Student: What chemical problem does this site pose for a binder?

Tutor: The target is a cystatin domain-containing protein from Rhabditomorpha, possibly just one domain of it. The site mixes greasy side chains with threonine hydroxyls, exposed backbone and a charged helix. A binder has to cover the nonpolar parts while replacing the water that it strips from polar groups.

Student: The target sequence is: MVGGHTEQDPTKKEYTDFAWKAVKGINDQASNNGPYYYVPIKVVKATTQVVAGLSTNLEVLVGESTCKKGELQAHEISASNCQAKEGGSRALYKVNIWEKPWENFEQFNVEKIRDVAANEQI

Our starting binder is this nanobody: EVQLVESGGGLVQAGDSLRLSCTASGRTGSSALMAWFRQAPGKEREFVSVIRWSDGNSDYADSVRGRFSISADSAKNTVYLQMNSLKPEDTAVYYCAVFILDYDDEDEPPTWYAHWGQGTQVTVSS

Here is the predicted structure of the unmutated complex.
Amino acid sequence: MVGGHTEQDPTKKEYTDFAWKAVKGINDQASNNGPYYYVPIKVVKATTQVVAGLSTNLEVLVGESTCKKGELQAHEISASNCQAKEGGSRALYKVNIWEKPWENFEQFNVEKIRDVAANEQI
Amino acid sequence: EVQLVESGGGLVQAGDSLRLSCTASGRTGSSALMAWFRQAPGKEREFVSVIRWSDGNSDYADSVRGRFSISADSAKNTVYLQMNSLKPEDTAVYYCAVFILDYDDEDEPPTWYAHWGQGTQVTVSS
């Protein structure tokens, strides 16, 4: 058996950076066809596993932002220009990142876990 | 400025065991990945095994799983590859590598830096 998942501090910058990279894939999903981009609000959980490289699993709270599709491209949004709107829709996503540092390889997979109510503490 | 020195290679018979060592000088950090690769004549370098300093979490290529074992001694800054039940197909130059994630630049995404050893020859005769 390869090594198991190791709990990590979800507030580390590397996980926030992964969340911003992943949100492009989240916004590209057909089910996310609303007029505003989702952005990361919070990395809720982070675990890592050594598997012919490094596998990082995040649970990321995302939320509808103030940034309209059609006014910005998905790759142009960042923490500096795009913020979650108050009262907007929110969702929890599973994000997996597999890295092979010796190849500069990075593969993202994203999957919606559930919607999150506006007043839910998470 | 991390330097890696491999040792323990040699000529052995099929079925024998060898233990390779890789000693790191300089700071690697607790989240570094230490790995072994090998390159047989005329082939590309291939992954063999990886271990994380911080927790000993490890994985192996399928071709060596169950025969090879990676371990770390953080007090000696050394990673070992125990190679059992060696086959002629294991003949290669074995390289140690370390992969370090650099967090120091707050304005840029973290990047992996790699340092490679010079390699140690393992030859398995039938």

How do they fit together?

Tutor: All structures and outcomes here are computed predictions, untested by experiment. Numbering runs sequentially along each chain, with no antibody scheme. The binder's CDR2 lies against the target's N-terminal loop and the stretch from T48 to A52. CDR3 reaches the target's helix at E14 and its loop at P101 and W102, where the framework also touches.

Student: What happens with N57V in the binder's CDR2?

Tutor: N57 rests on the target's G3 and V50 and hydrogen-bonds to the backbone of G4 and V50. The mutant is expected to be a much weaker binder, and it has no reliable placement on the target. Valine cannot make those side-chain hydrogen bonds, which may be what holds CDR2 in place. The starting sequence remains the working design.

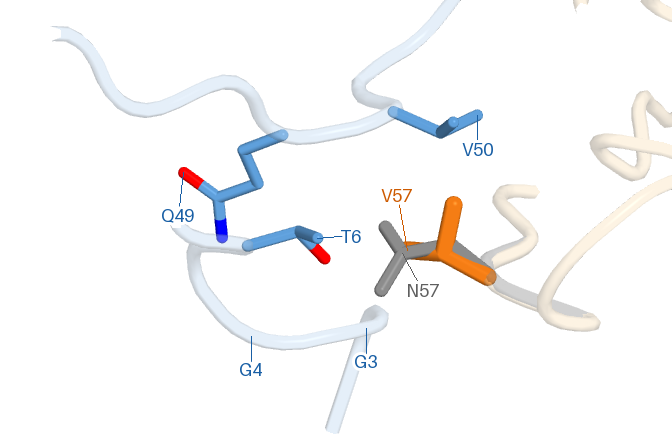
N57V is overlaid on the earlier pose near target G3, G4, T6 and V50, with the old side chain gray, the new one orange and target residues blue. Here and below, any dashes link polar atoms that lie close in one sampled model; the text follows the consensus of the predictions, so the two can differ.

Student: What about N57S together with F99H?

Tutor: This replaces the same asparagine, along with a CDR3 phenylalanine that lies on the target's P101 and W102. The calculation strongly disfavors the pair, and again the docking is uncertain. Serine may be too short for the backbone bonds, and histidine too polar for those rings, but their effects cannot be separated. Neither is kept.

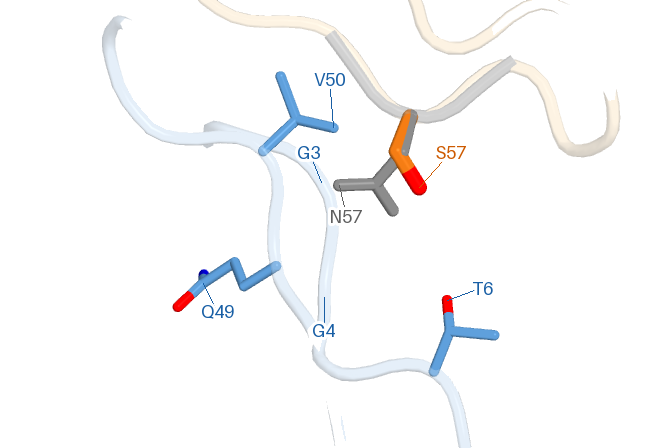
N57S is overlaid on the earlier pose beside target G3, G4, T6 and V50.

Student: How do D59Y and Y103T fare?

Tutor: D59, in CDR2, touches the target's V50 and V51 and hydrogen-bonds to the A52 backbone. Y103, in CDR3, touches and hydrogen-bonds to the target's E14. This mutant is expected to be a stronger binder and becomes the working design.

Y59 gives up the hydrogen bond but covers the target's V2, V50, V51 and A52. T103 only grazes E14, and the binder's N57 gains a hydrogen bond to the target's T6. An aromatic ring plausibly suits that nonpolar patch better than a carboxylate, though the credit belongs to the pair.

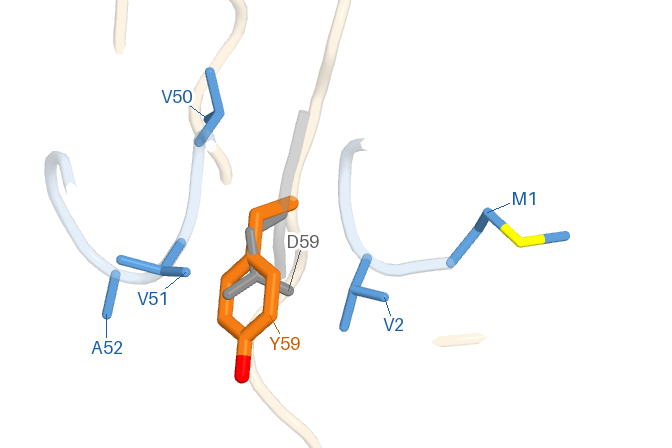
D59Y is shown with target V2, V50, V51 and A52.

Student: Suppose we combine Y59L and F99N.

Tutor: Those replace the ring on the valine patch and the ring on the target's P101 and W102. The result is computed to be highly unfavorable and is dropped. The binder adopts a different pose, with L59 against the target's G53, L54, P101 and W102, while N99 has no lasting contact. Losing both rings may remove what fixes its orientation.

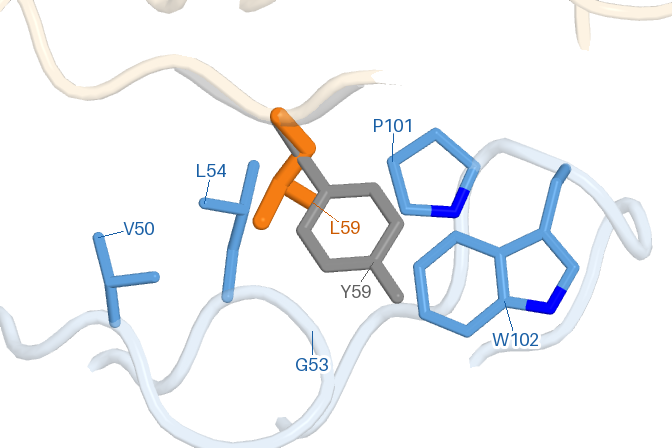
Y59L is shown on superimposed binders near target G53, L54, P101 and W102.

Student: What does R52N do?

Tutor: R52, in CDR2, hydrogen-bonds to the target's T6 and T48 and leans on its V50. The change is disfavored by the calculation, so arginine stays. N52 still touches V50 but makes neither hydrogen bond, probably because it is too short. The binder's T103 gains contact with E14, while its F47 loses the target's A52 and its N57 loses packing against V50.

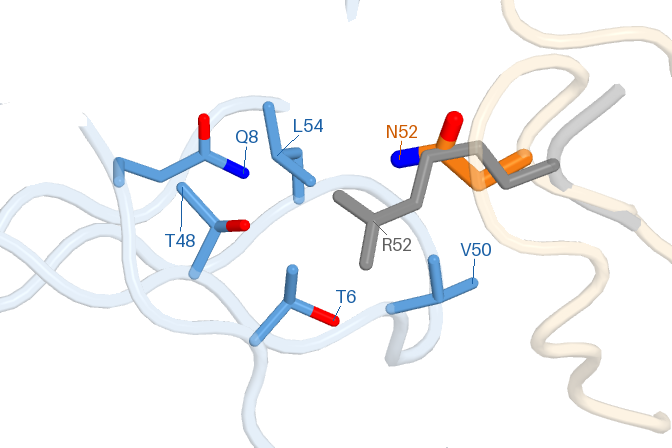
R52N is shown with target T6, T48 and V50.

Student: And S58T with Y59D?

Tutor: In CDR2, S58 shares a backbone-to-backbone hydrogen bond with the target's G3, and Y59 covers the valine patch. We expect a weaker binder, so the working design stands. T58 keeps that bond and adds one to the target's M1 backbone. D59 recovers its bond to A52 but does not touch V2. This fits the idea that nonpolar coverage matters more here than extra hydrogen bonds, although S58T could contribute to the loss.

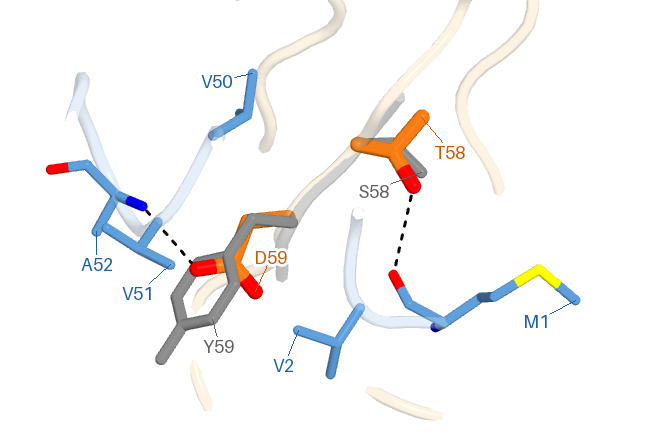
Y59D and S58T are shown with target M1, V2, V50, V51 and A52.

Student: In CDR3, what comes of E108Q and P110N?

Tutor: E108 just brushes the target's K13, and P110 sits against its E14. The pair is computed to be about neutral and is not carried forward. Q108 has no persistent contact, while N110 touches the target's E14 and F18 and hydrogen-bonds to the E14 backbone. The binder's T103 and P109 also gain helix contacts, but its F47 loses A52. The gains and losses may simply cancel.

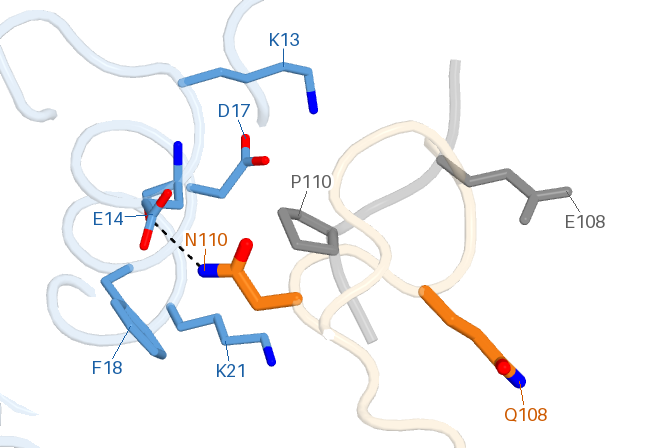
P110N and E108Q are shown near target K13, E14, D17 and F18.

Student: What about E108N alone?

Tutor: It removes the same glutamate at the fringe of K13, and predicted binding is essentially unchanged. N108 forms a hydrogen bond to K13 through its backbone, which needs no particular side chain. The negative charge seems to contribute little, and the working design stays as it is.

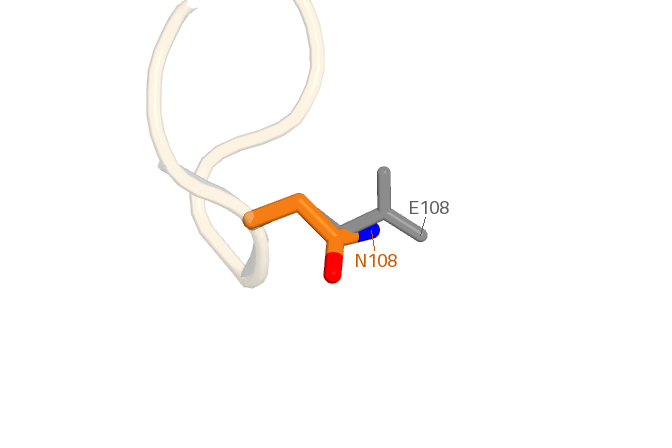
E108N is shown with no target residue close enough to draw.

Student: How does the calculation treat F99I with P109Y?

Tutor: F99 lies on the target's P101 and W102, whereas P109, also in CDR3, hardly reaches its K13 and D17. The combination is heavily disfavored and is set aside. Yet I99 still touches both partners, and Y109 meets the target's D17 and K21 and hydrogen-bonds to K24. The contacts do not explain the loss. Isoleucine may fit less well than a flat ring, or the loop may miss proline's stiffness.

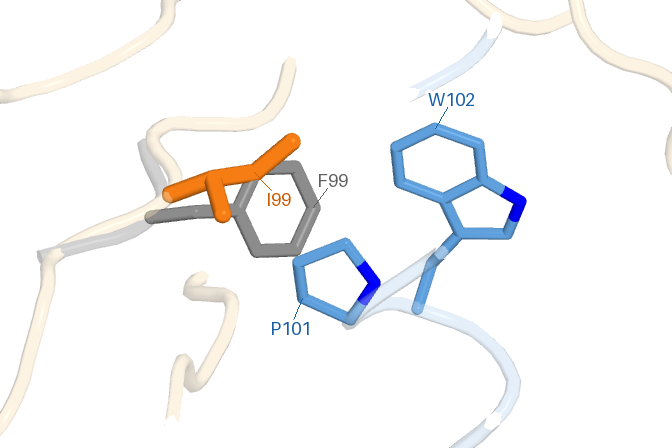
F99I is shown with target P101 and W102.

Student: What if the binder has R52L?

Tutor: That replaces the arginine bridging the target's T6 and T48 beside V50. A far weaker binder is expected, so it is not adopted. L52 keeps the V50 contact but cannot bond to either threonine. The binder's F47 loses A52, and new contacts from its L33, T103 and E106 do not compensate. Taken with R52N, this suggests the position needs both reach and hydrogen-bond donors.

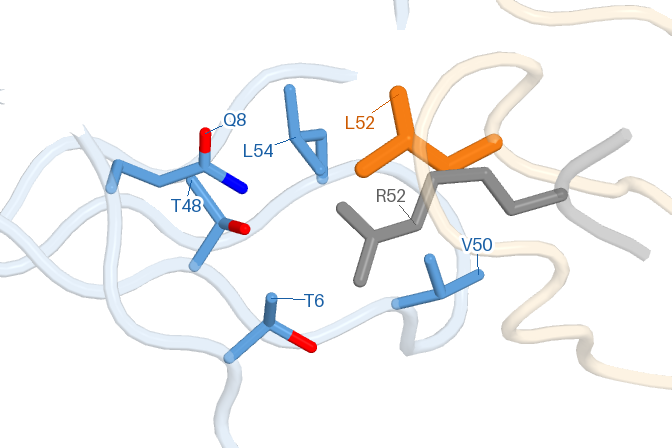
R52L is shown with target T6, T48 and V50.

Student: What about leucine at both aromatic positions, Y59L and F99L?

Tutor: The outgoing rings cover the target's valine patch and its P101 and W102. This pair is computed to be very unfavorable, with no dependable binding pose, and is discarded. Leucine is greasy but lacks a broad, flat face, so hydrophobicity alone may not suffice at one or both positions.

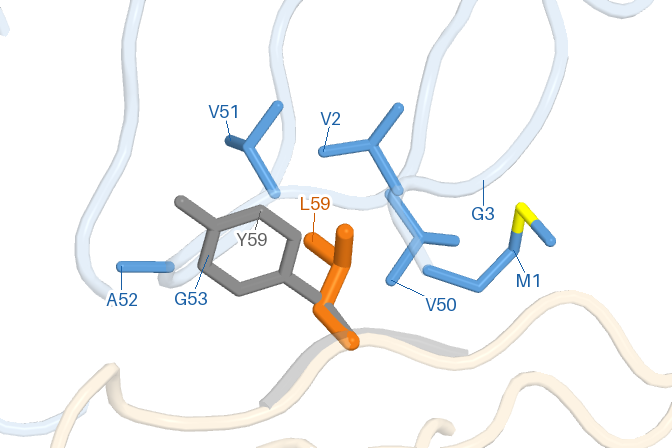
Y59L is overlaid on the earlier pose near target V2, V50, V51 and A52.

Student: And Y59M with F99L?

Tutor: The same two rings leave the same patches. The calculation disfavors this mutant by a wide margin and finds no settled placement, so both rings stay. Methionine's length and flexibility bring no rescue, but F99L is common to both mutants and might account for both results.

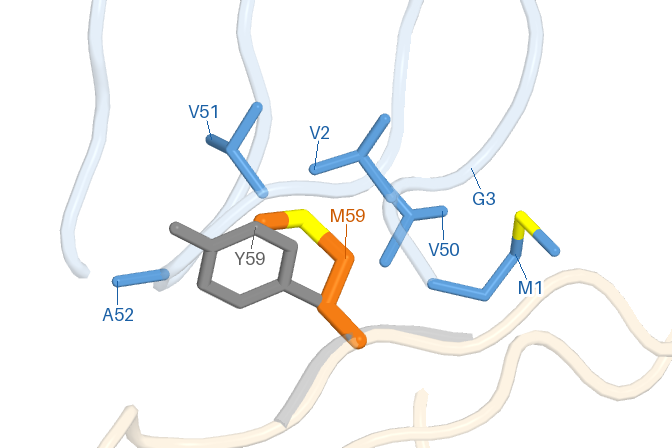
Y59M is overlaid on the earlier pose near target V2, V50, V51 and A52.

Student: What happens with E108V and A114G?

Tutor: Both are in CDR3, where E108 skims the target's K13 and A114 makes no regular contact. The mutant is favored by the calculation and takes over as the working design. V108 still only skims K13, and G114 stays clear of the target, so contacts offer no explanation. The loop's shape or flexibility might be responsible, through either change.

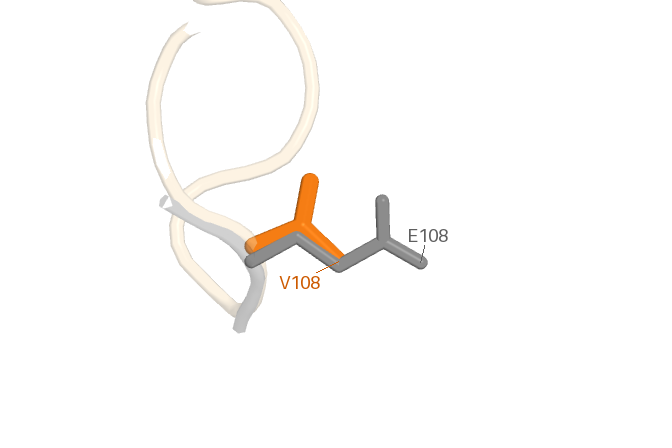
E108V is shown with no target residue close enough to draw.

Student: How does P110A fare?

Tutor: The binder's P110 rests against the target's E14. The change is computed to be favorable and joins the working design. A110 keeps that contact and adds a hydrogen bond from its backbone to the target's D17. The binder's L101 now meets E14, and the V108 backbone bonds to K13.

Replacing proline frees a backbone NH and may let the loop settle against the helix. Asparagine has that NH too but gave no gain alongside E108Q, so small size or the neighboring sequence may also matter.

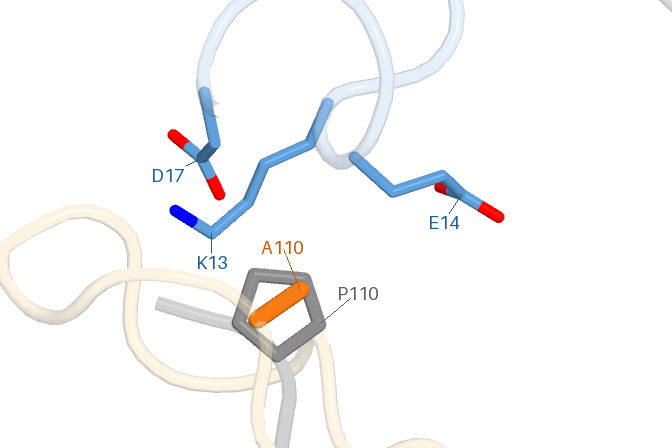
P110A is shown with target K13, E14 and D17.

Student: What about S58P and F99Y?

Tutor: S58 now lies only lightly against the target's M1, V2, G3 and V50, while F99 still covers P101 and W102. This mutant is expected to be a weaker binder, and neither change is kept.

Y99 retains both contacts, and the binder's L33 picks up P101, but P58 has no consistent partner. The binder's R52 loses its bond to T6, its N57 loses packing on V50, and its F47 loses A52. Proline may distort CDR2, though tyrosine's added hydroxyl cannot be ruled out.

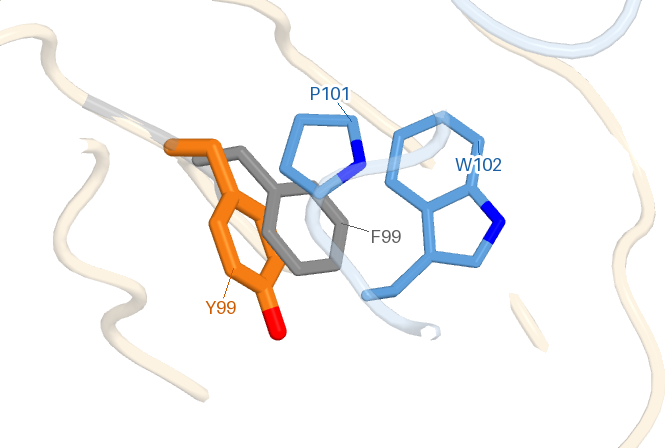
F99Y is shown with target P101 and W102.

Student: Which design comes out best overall?

Tutor: The one carrying D59Y, Y103T, E108V, P110A and A114G. It is expected to be a much stronger binder than the start, and its interface is predicted with confidence. Its sequence is: EVQLVESGGGLVQAGDSLRLSCTASGRTGSSALMAWFRQAPGKEREFVSVIRWSDGNSYYADSVRGRFSISADSAKNTVYLQMNSLKPEDTAVYYCAVFILDTDDEDVPATWYGHWGQGTQVTVSS

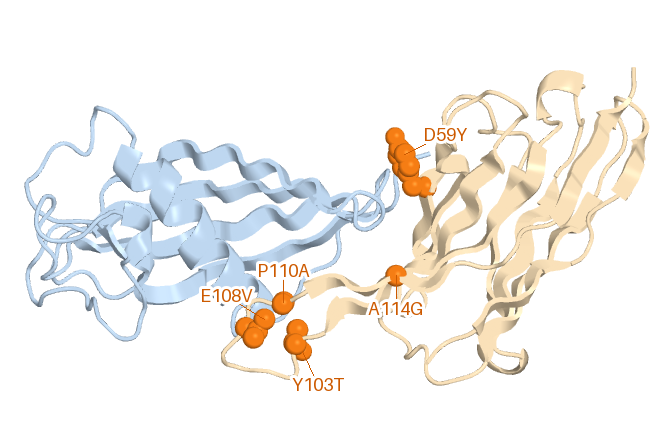
The final complex has the target in pale blue, the binder in pale orange and the side chains that differ from the start as orange spheres.

Student: So what does this target want from a binder?

Tutor: The predictions favor a polar CDR2 network beside nonpolar cover. The binder's R52 supplies long-reaching donors for the target's T6 and T48, while its D55 and N57 also bond to T6. Its Y59 lays a ring over the target's V50, V51 and A52.

The binder's F99 covers the target's P101 and W102, and framework F37, F47 and W116 also meet W102. The binder's W112 touches the target's L54 and P101 and bonds to its E99. Of these aromatic residues only F99 is varied, always alongside another change. Against the helix, the predictions favor a small alanine at binder position 110, with CDR3 backbone bonds to K13 and D17 and no need for a charge at 108.

They argue against shortening R52 or making it or N57 nonpolar. Less certainly, they discourage giving up the rings at 59 and 99 or putting proline at 58. Extra contacts alone are no guarantee of stronger predicted binding.